# Design review: a minibinder for an HxlR family regulator

The target is a DNA-binding HxlR family transcriptional regulator from Actinomycetes.

Target sequence: MSKWGVRVLLALTDGTHRWGELRREVQGISEKMLASTLRTLEADGLVARTSYPEVPPRVEYALTDLGRELMGHMLPLVQRVAERADGIVQEA

Starting binder sequence: SARIERIRRRFRPMIRFLERLARMLTDEEDRRQAQRHIRGLYRLYRRLIRAARGGEEEEEEEEEEEED

Modelled complex:
Amino acid sequence: MSKWGVRVLLALTDGTHRWGELRREVQGISEKMLASTLRTLEADGLVARTSYPEVPPRVEYALTDLGRELMGHMLPLVQRVAERADGIVQEA
Amino acid sequence: SARIERIRRRFRPMIRFLERLARMLTDEEDRRQAQRHIRGLYRLYRRLIRAARGGEEEEEEEEEEEED
Repeated sequence: MSKWGVRVLLALTDGTHRWGELRREVQGISEKMLASTLRTLEADGLVARTSYPEVPPRVEYALTDLGRELMGHMLPLVQRVAERADGIVQEA
Repeated sequence: SARIERIRRRFRPMIRFLERLARMLTDEEDRRQAQRHIRGLYRLYRRLIRAARGGEEEEEEEEEEEED
């Protein structure tokens, strides 16, 4: 799983996202890398893609049950590390 | 098997990366919480391996279910 995979999963913990929202939220990811990452996460069973028959078609991405279980452990750990790093930097 | 190896290739580097991040934590409570989550990740990883192995070992486990 690439570092882009972790970042996409983190973005989806907030809820369902559309392609453009993911691209904006995952800073620095290219369109090609985002597509590849999403395909990988879908293949792993961590992300579900839902296509709504609208005009234009609306495609949304969300965590599966497995993806939510993964993030239930990964998110608190990553957040704690980030909080400690930010706190140290800000209070220096 | 190929499925098991794919799961290992994807999850082990991620968990090891998270372990390295957890090493940045010096507070005892933070490390305890991080360890709990890392153990949860390994537990999930083992479930994924078991599910993938279930397709390969299903014959034995299904037979044990009926083996008596």

All structures here are computed, and each verdict on binding is a prediction rather than a measurement.

## Leu21Ala

The first candidate shortens Leu21, which lies on the binder's first helix against the target's Val81. Predicted affinity falls relative to the starting design, which remains the parent sequence. Alanine only grazes the target's Ile88, and the binder's Ala34 loses touch with target Leu77. A methyl group is probably too short to cover this nonpolar patch.

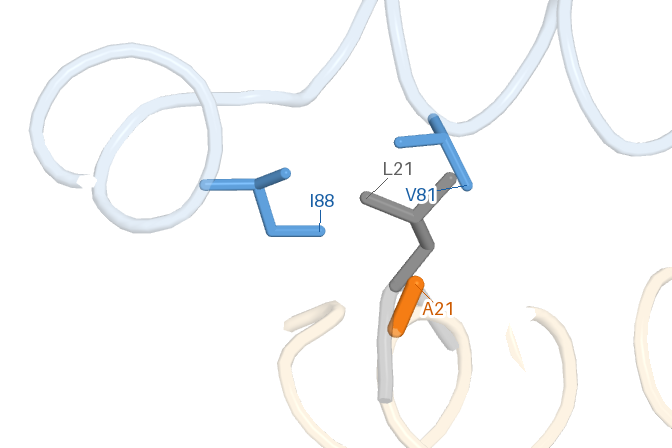
Leu21Ala near target Val81 and Ile88, with the old side chain in gray, the new one in orange and target residues in blue. These views use one predicted model apiece and draw its polar contacts as dashes; a bond that most other predictions lack is treated as absent in the text.

## Ala34Phe

On the binder's second helix, Ala34 rests against the target's Leu77. Swapping it for phenylalanine brings a large predicted loss. The model cannot place this candidate reliably, so its contacts are unknown. One plausible explanation is that a gap narrow enough for alanine to bridge has no room for a ring.

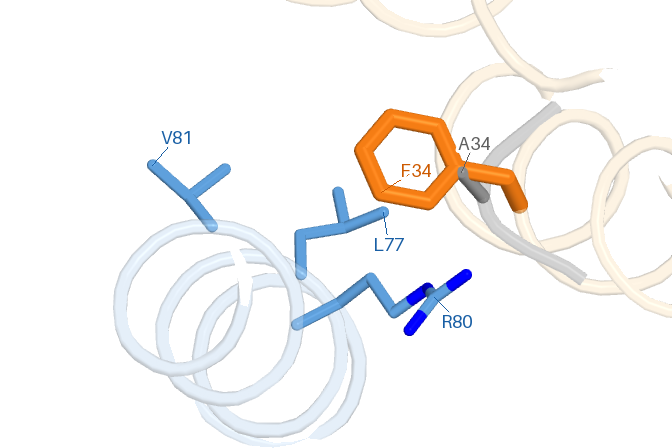
Ala34Phe with target Leu77, Arg80 and Val81.

## Met14Arg

Met14, on the first helix, nestles among the target's Met1, Leu70 and Met74. With arginine there, predicted binding is weaker. The new residue hydrogen-bonds to the backbone of target Met1 but gives up methionine's nonpolar contacts, and the binder's Leu18 comes away from target Met74. The hydrogen bond probably cannot repay the cost of putting a charge in greasy surroundings.

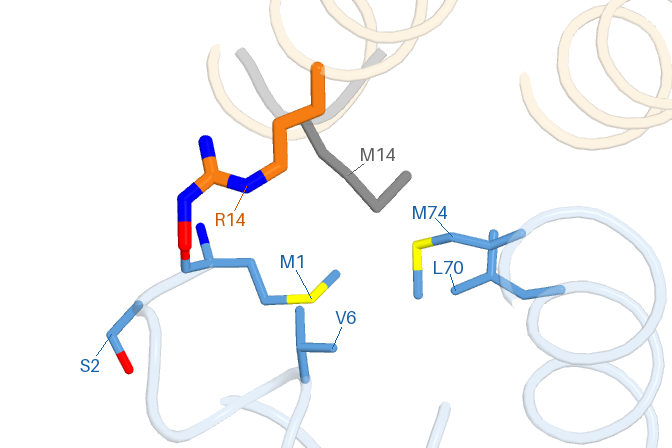
Met14Arg with target Met1, Leu70 and Met74.

## Asp27Glu

Asp27 sits in the loop between the binder's helices and only brushes the target's Arg84. Lengthening it to glutamate leaves predicted affinity about level, and the parent sequence stands. Glutamate makes the same marginal contact, which suggests that the extra reach finds nothing useful.

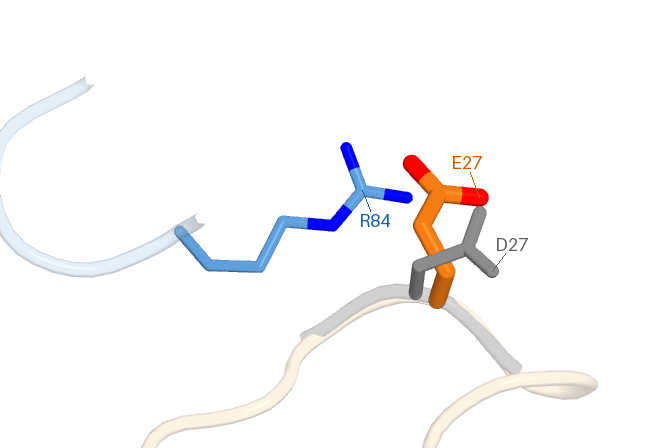
Asp27Glu beside target Arg84.

## His37Ser

The ring of His37, on the second helix, lies against the target's His73 and Pro76. A candidate with serine here is less likely to bind, by the model. Serine hydrogen-bonds to the backbone of target His73, but the ring's packing is gone, and the binder's Met14, Leu25 and Ile38 each lose a contact. A small hydroxyl seems a poor substitute for histidine's flat face.

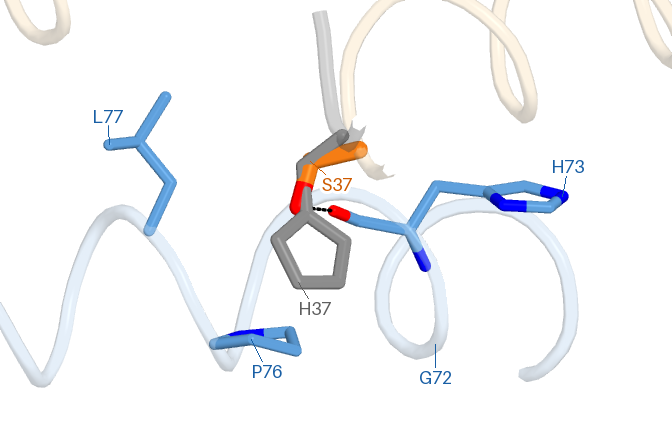
His37Ser with target His73, Pro76 and Leu77.

## Arg47Phe

Farther along the second helix, Arg47 forms a salt bridge with the target's Glu69. The swap to phenylalanine is a predicted loss. No trustworthy bound arrangement emerges, so there are no new contacts to inspect. Phenylalanine cannot pair with a carboxylate, and the missing charge is a likely cause.

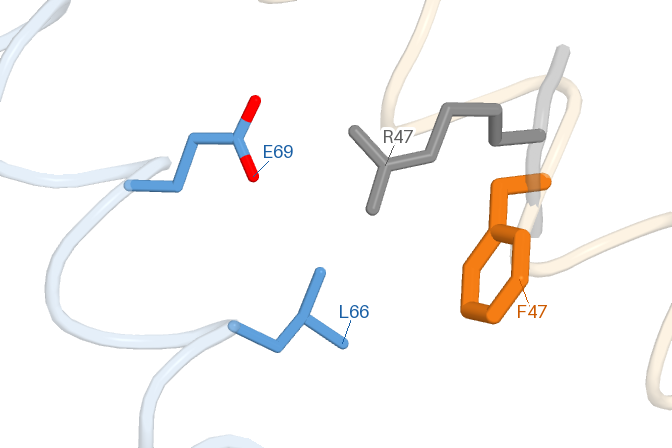
Arg47Phe with target Leu66 and Glu69.

## His37Gly

This candidate removes the side chain of the binder's His37, the ring that meets target His73 and Pro76. Predicted affinity falls sharply, and the model is unsure how the chains fit together. Glycine offers nothing in place of the ring, and its flexibility may also loosen the helix.

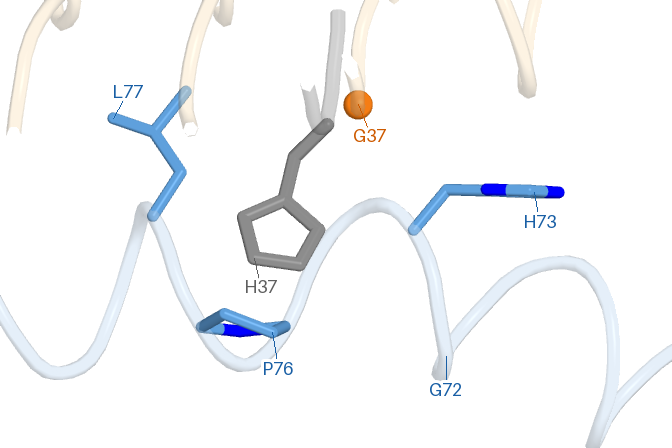
His37Gly with target His73, Pro76 and Leu77.

## Met14Tyr

Here tyrosine replaces the binder's Met14, amid target Met1, Leu70 and Met74. The result is a predicted gain, and this candidate becomes the parent sequence. Tyrosine keeps those partners and also reaches the target's Leu9 and Leu46. Nearby, the binder's Pro13, Phe17 and Leu21 pick up contacts, while Ile38 and Leu41 each shed one. The pocket appears to have space that methionine leaves empty, and an uncharged ring can fill it without the penalty arginine probably pays.

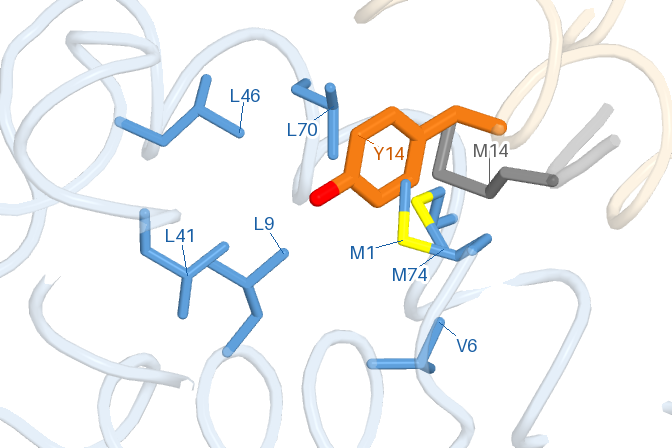
Met14Tyr with target Met1, Leu9, Leu46, Leu70 and Met74.

## Leu18Met

One helical turn along, the binder's Leu18 touches target Met74 and Leu77. Predicted affinity rises with methionine, and the swap joins Tyr14 in the parent sequence. Met18 retains both contacts and extends to the target's His73. Its longer, unbranched chain probably follows this surface more easily while staying nonpolar.

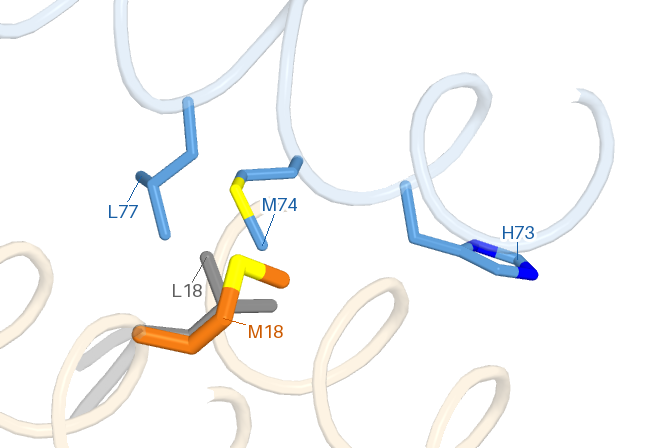
Leu18Met with target His73, Met74 and Leu77.

## Met24Lys

At the end of the first helix, Met24 leans on the target's Val81. Lysine makes little difference to predicted binding and is not carried forward. It still meets Val81, presumably through the hydrocarbon part of its side chain, with the charged tip free to face water.

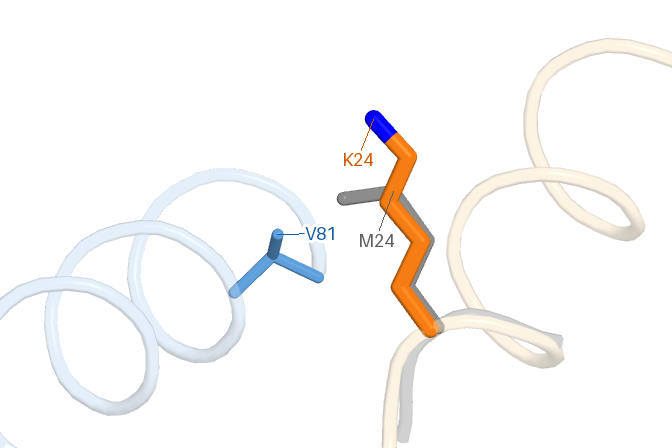
Met24Lys beside target Val81.

## Arg10Thr

Arg10, early in the first helix, lies against the target's Asp44 and forms a salt bridge with it. Predicted binding is stronger with threonine, so the parent sequence now carries Thr10, Tyr14 and Met18. Threonine stays against Asp44 and replaces the salt bridge with a hydrogen bond. Exposed salt bridges often contribute little, and a short side chain may satisfy this aspartate while giving up less freedom of motion than arginine does.

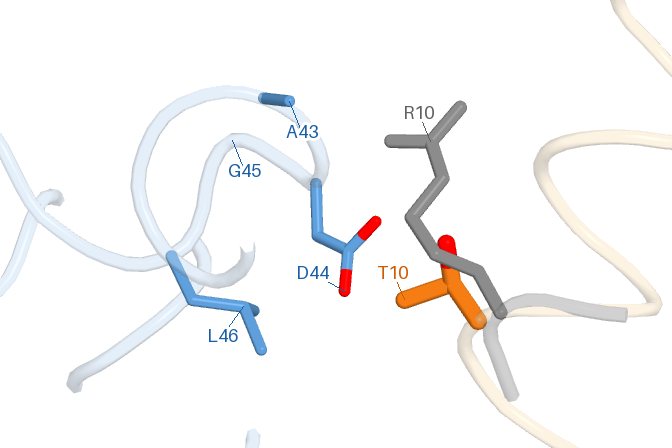
Arg10Thr with target Ala43, Asp44 and Leu46.

## Leu48Trp

Leu48, late in the second helix, contacts the target's Leu66. Tryptophan in its place makes the candidate much less likely to bind, by the model, and is dropped. The ring keeps Leu66 and adds target Asp44, Gly45 and Leu46, so the contacts alone do not account for the loss. Its bulk may crowd this part of the target, and touching more residues need not mean fitting better.

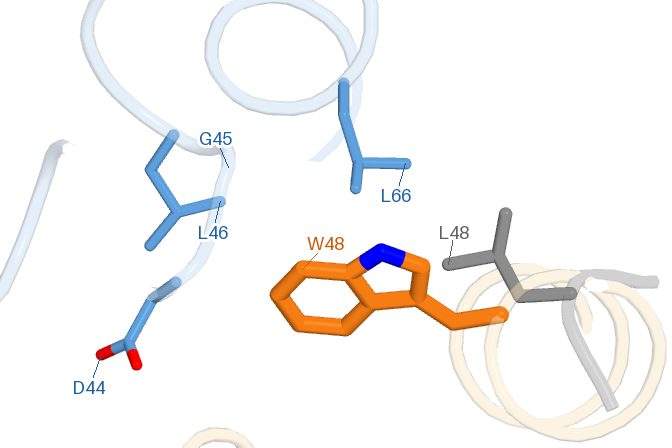
Leu48Trp with target Asp44, Gly45, Leu46 and Leu66.

## Arg6Trp

Near the binder's N-terminus, Arg6 makes only glancing contact with the target's Ala43. Predicted affinity falls when it becomes tryptophan. The ring settles against target Asp44, and the binder's Thr10 loses its hydrogen bond to that residue. Although the binder's Phe11 gains target Leu66, disturbing the polar pairing probably costs more.

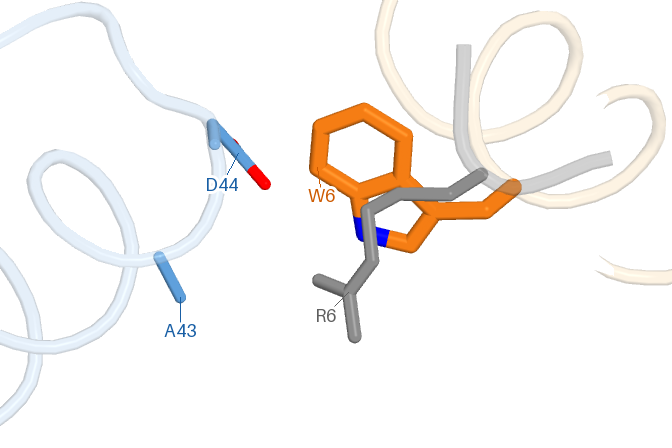
Arg6Trp with target Ala43 and Asp44.

## Asp30Ile

Asp30, at the start of the second helix, rests against the target's Arg80 and forms salt bridges with Arg80 and Arg84. Swapping in isoleucine produces a steep predicted loss. Isoleucine still touches Arg80, but the salt bridges vanish, as do the contacts of binder Phe17 with target Val78 and binder Met18 with target His73. Unlike the salt bridge at position 10, this pairing appears important, perhaps because the carboxylate offsets neighboring positive charges and steadies this end of the interface.

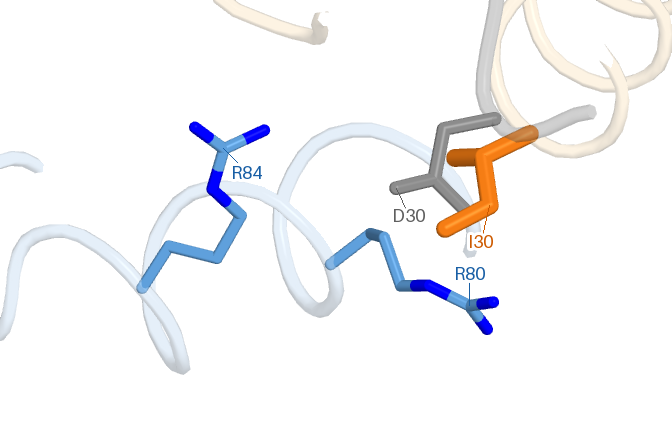
Asp30Ile with target Arg80 and Arg84.

## Asp27Ser

Serine now replaces the binder's loop residue Asp27, at the fringe of target Arg84. Predicted binding is essentially unchanged, and the parent sequence keeps aspartate. Serine likewise only skims Arg84, while the binder's distant Arg6 gains a hydrogen bond to the backbone of target Ala43. Together with the glutamate result, this suggests that neither length nor charge matters much here.

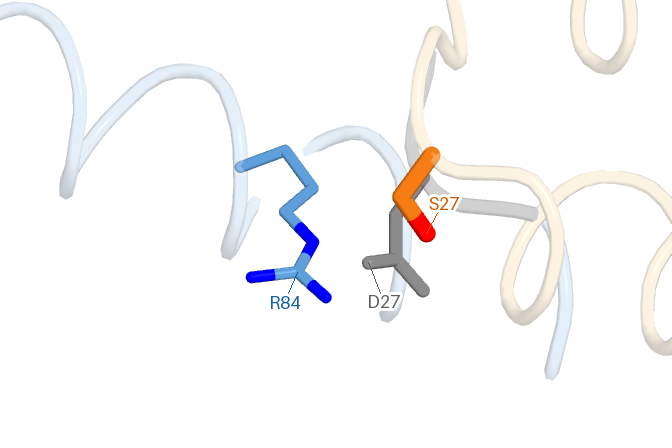
Asp27Ser beside target Arg84.

## His37Thr

This swap puts threonine in place of the binder's His37, which covers target His73 and Pro76. By the model, binding is far weaker. Threonine hydrogen-bonds to the backbone of target His73 and touches Leu77, but leaves Pro76. Other contacts rearrange: binder Phe17 loses target Met74 and Val78, and binder Met18 trades His73 for Val78. Serine, glycine and threonine all lack the ring, the likeliest shared cause of their losses. Threonine's branching may also sit poorly in a helix.

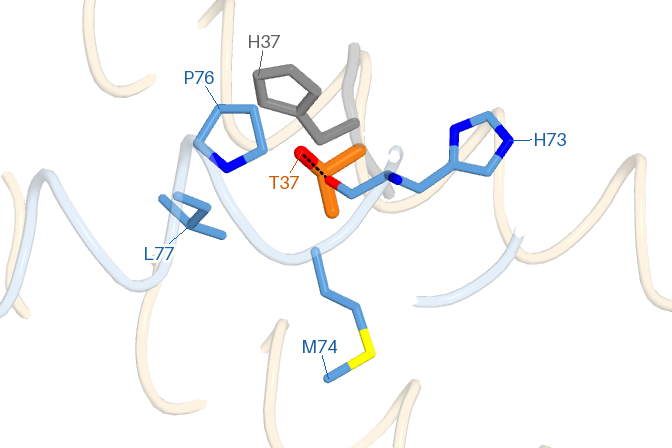
His37Thr with target His73, Met74, Pro76 and Leu77.

## Tyr14Pro

In the parent sequence, Tyr14 spans the target's Met1, Val6, Leu9, Leu46, Leu70 and Met74. Proline at this position is a predicted loss and is not kept. Of those partners it retains only Met74, though the binder's Thr10 now reaches target Leu46. Proline probably leaves the pocket mostly empty and, directly after the binder's Pro13, may distort the helix.

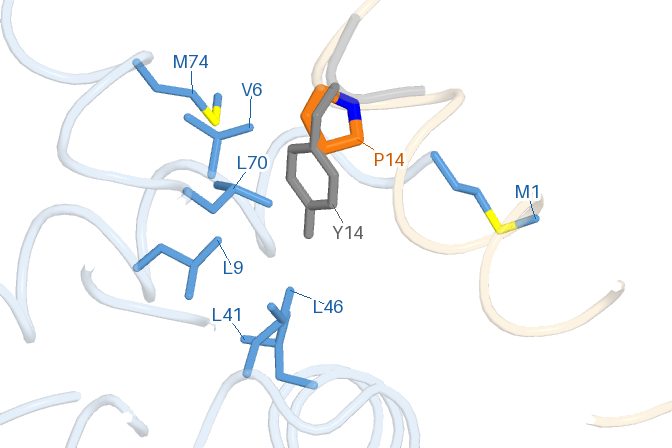
Tyr14Pro with target Met1, Val6, Leu9, Leu46, Leu70 and Met74.

## The resulting design

The best candidate combines Arg10Thr, Met14Tyr and Leu18Met. Its predicted binding is much stronger than the starting design's, and the model is confident in its interface.

Final binder sequence: SARIERIRRTFRPYIRFMERLARMLTDEEDRRQAQRHIRGLYRLYRRLIRAARGGEEEEEEEEEEEED

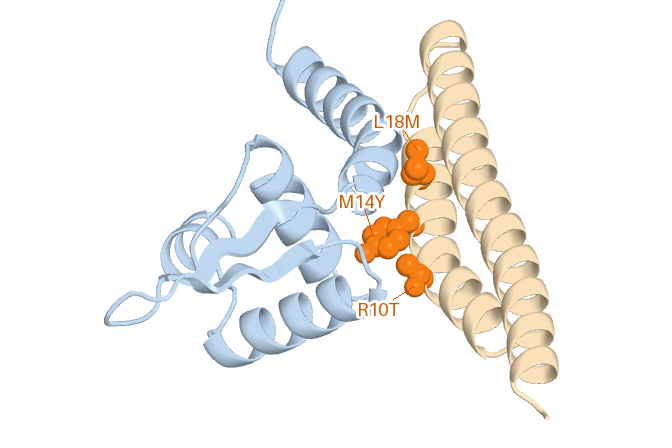
The final complex, with the target in pale blue, the binder in pale orange and the side chains that differ from the start as orange spheres.

## What this target wants from a binder

The predictions favor a well-fitted hydrophobic core with polar partners at its edges. Binder position 14 does best with a large, uncharged ring, tyrosine among those tried, filling the pocket around target Leu9, Leu46, Leu70 and Met74. Position 18 favors flexible methionine across target His73, Met74 and Leu77, and position 21 favors leucine over alanine beside target Val81. The binder's Phe11, Phe17, Leu25, Leu41 and Leu44 extend the modelled core but are never varied.

On the binder's second helix, the model prefers small alanine at 34, histidine's ring at 37 and leucine at 48. At the edges it favors the acid of Asp30 facing target Arg80 and Arg84, the base of Arg47 facing target Glu69, and the short hydroxyl side chain of Thr10 facing target Asp44. Binder positions 24 and 27 tolerate the polar swaps tried.

The predictions argue against arginine or proline at binder position 14, small residues at 21 or 37, bulky aromatics at 6, 34 or 48, and nonpolar replacements for the charges at 30 and 47.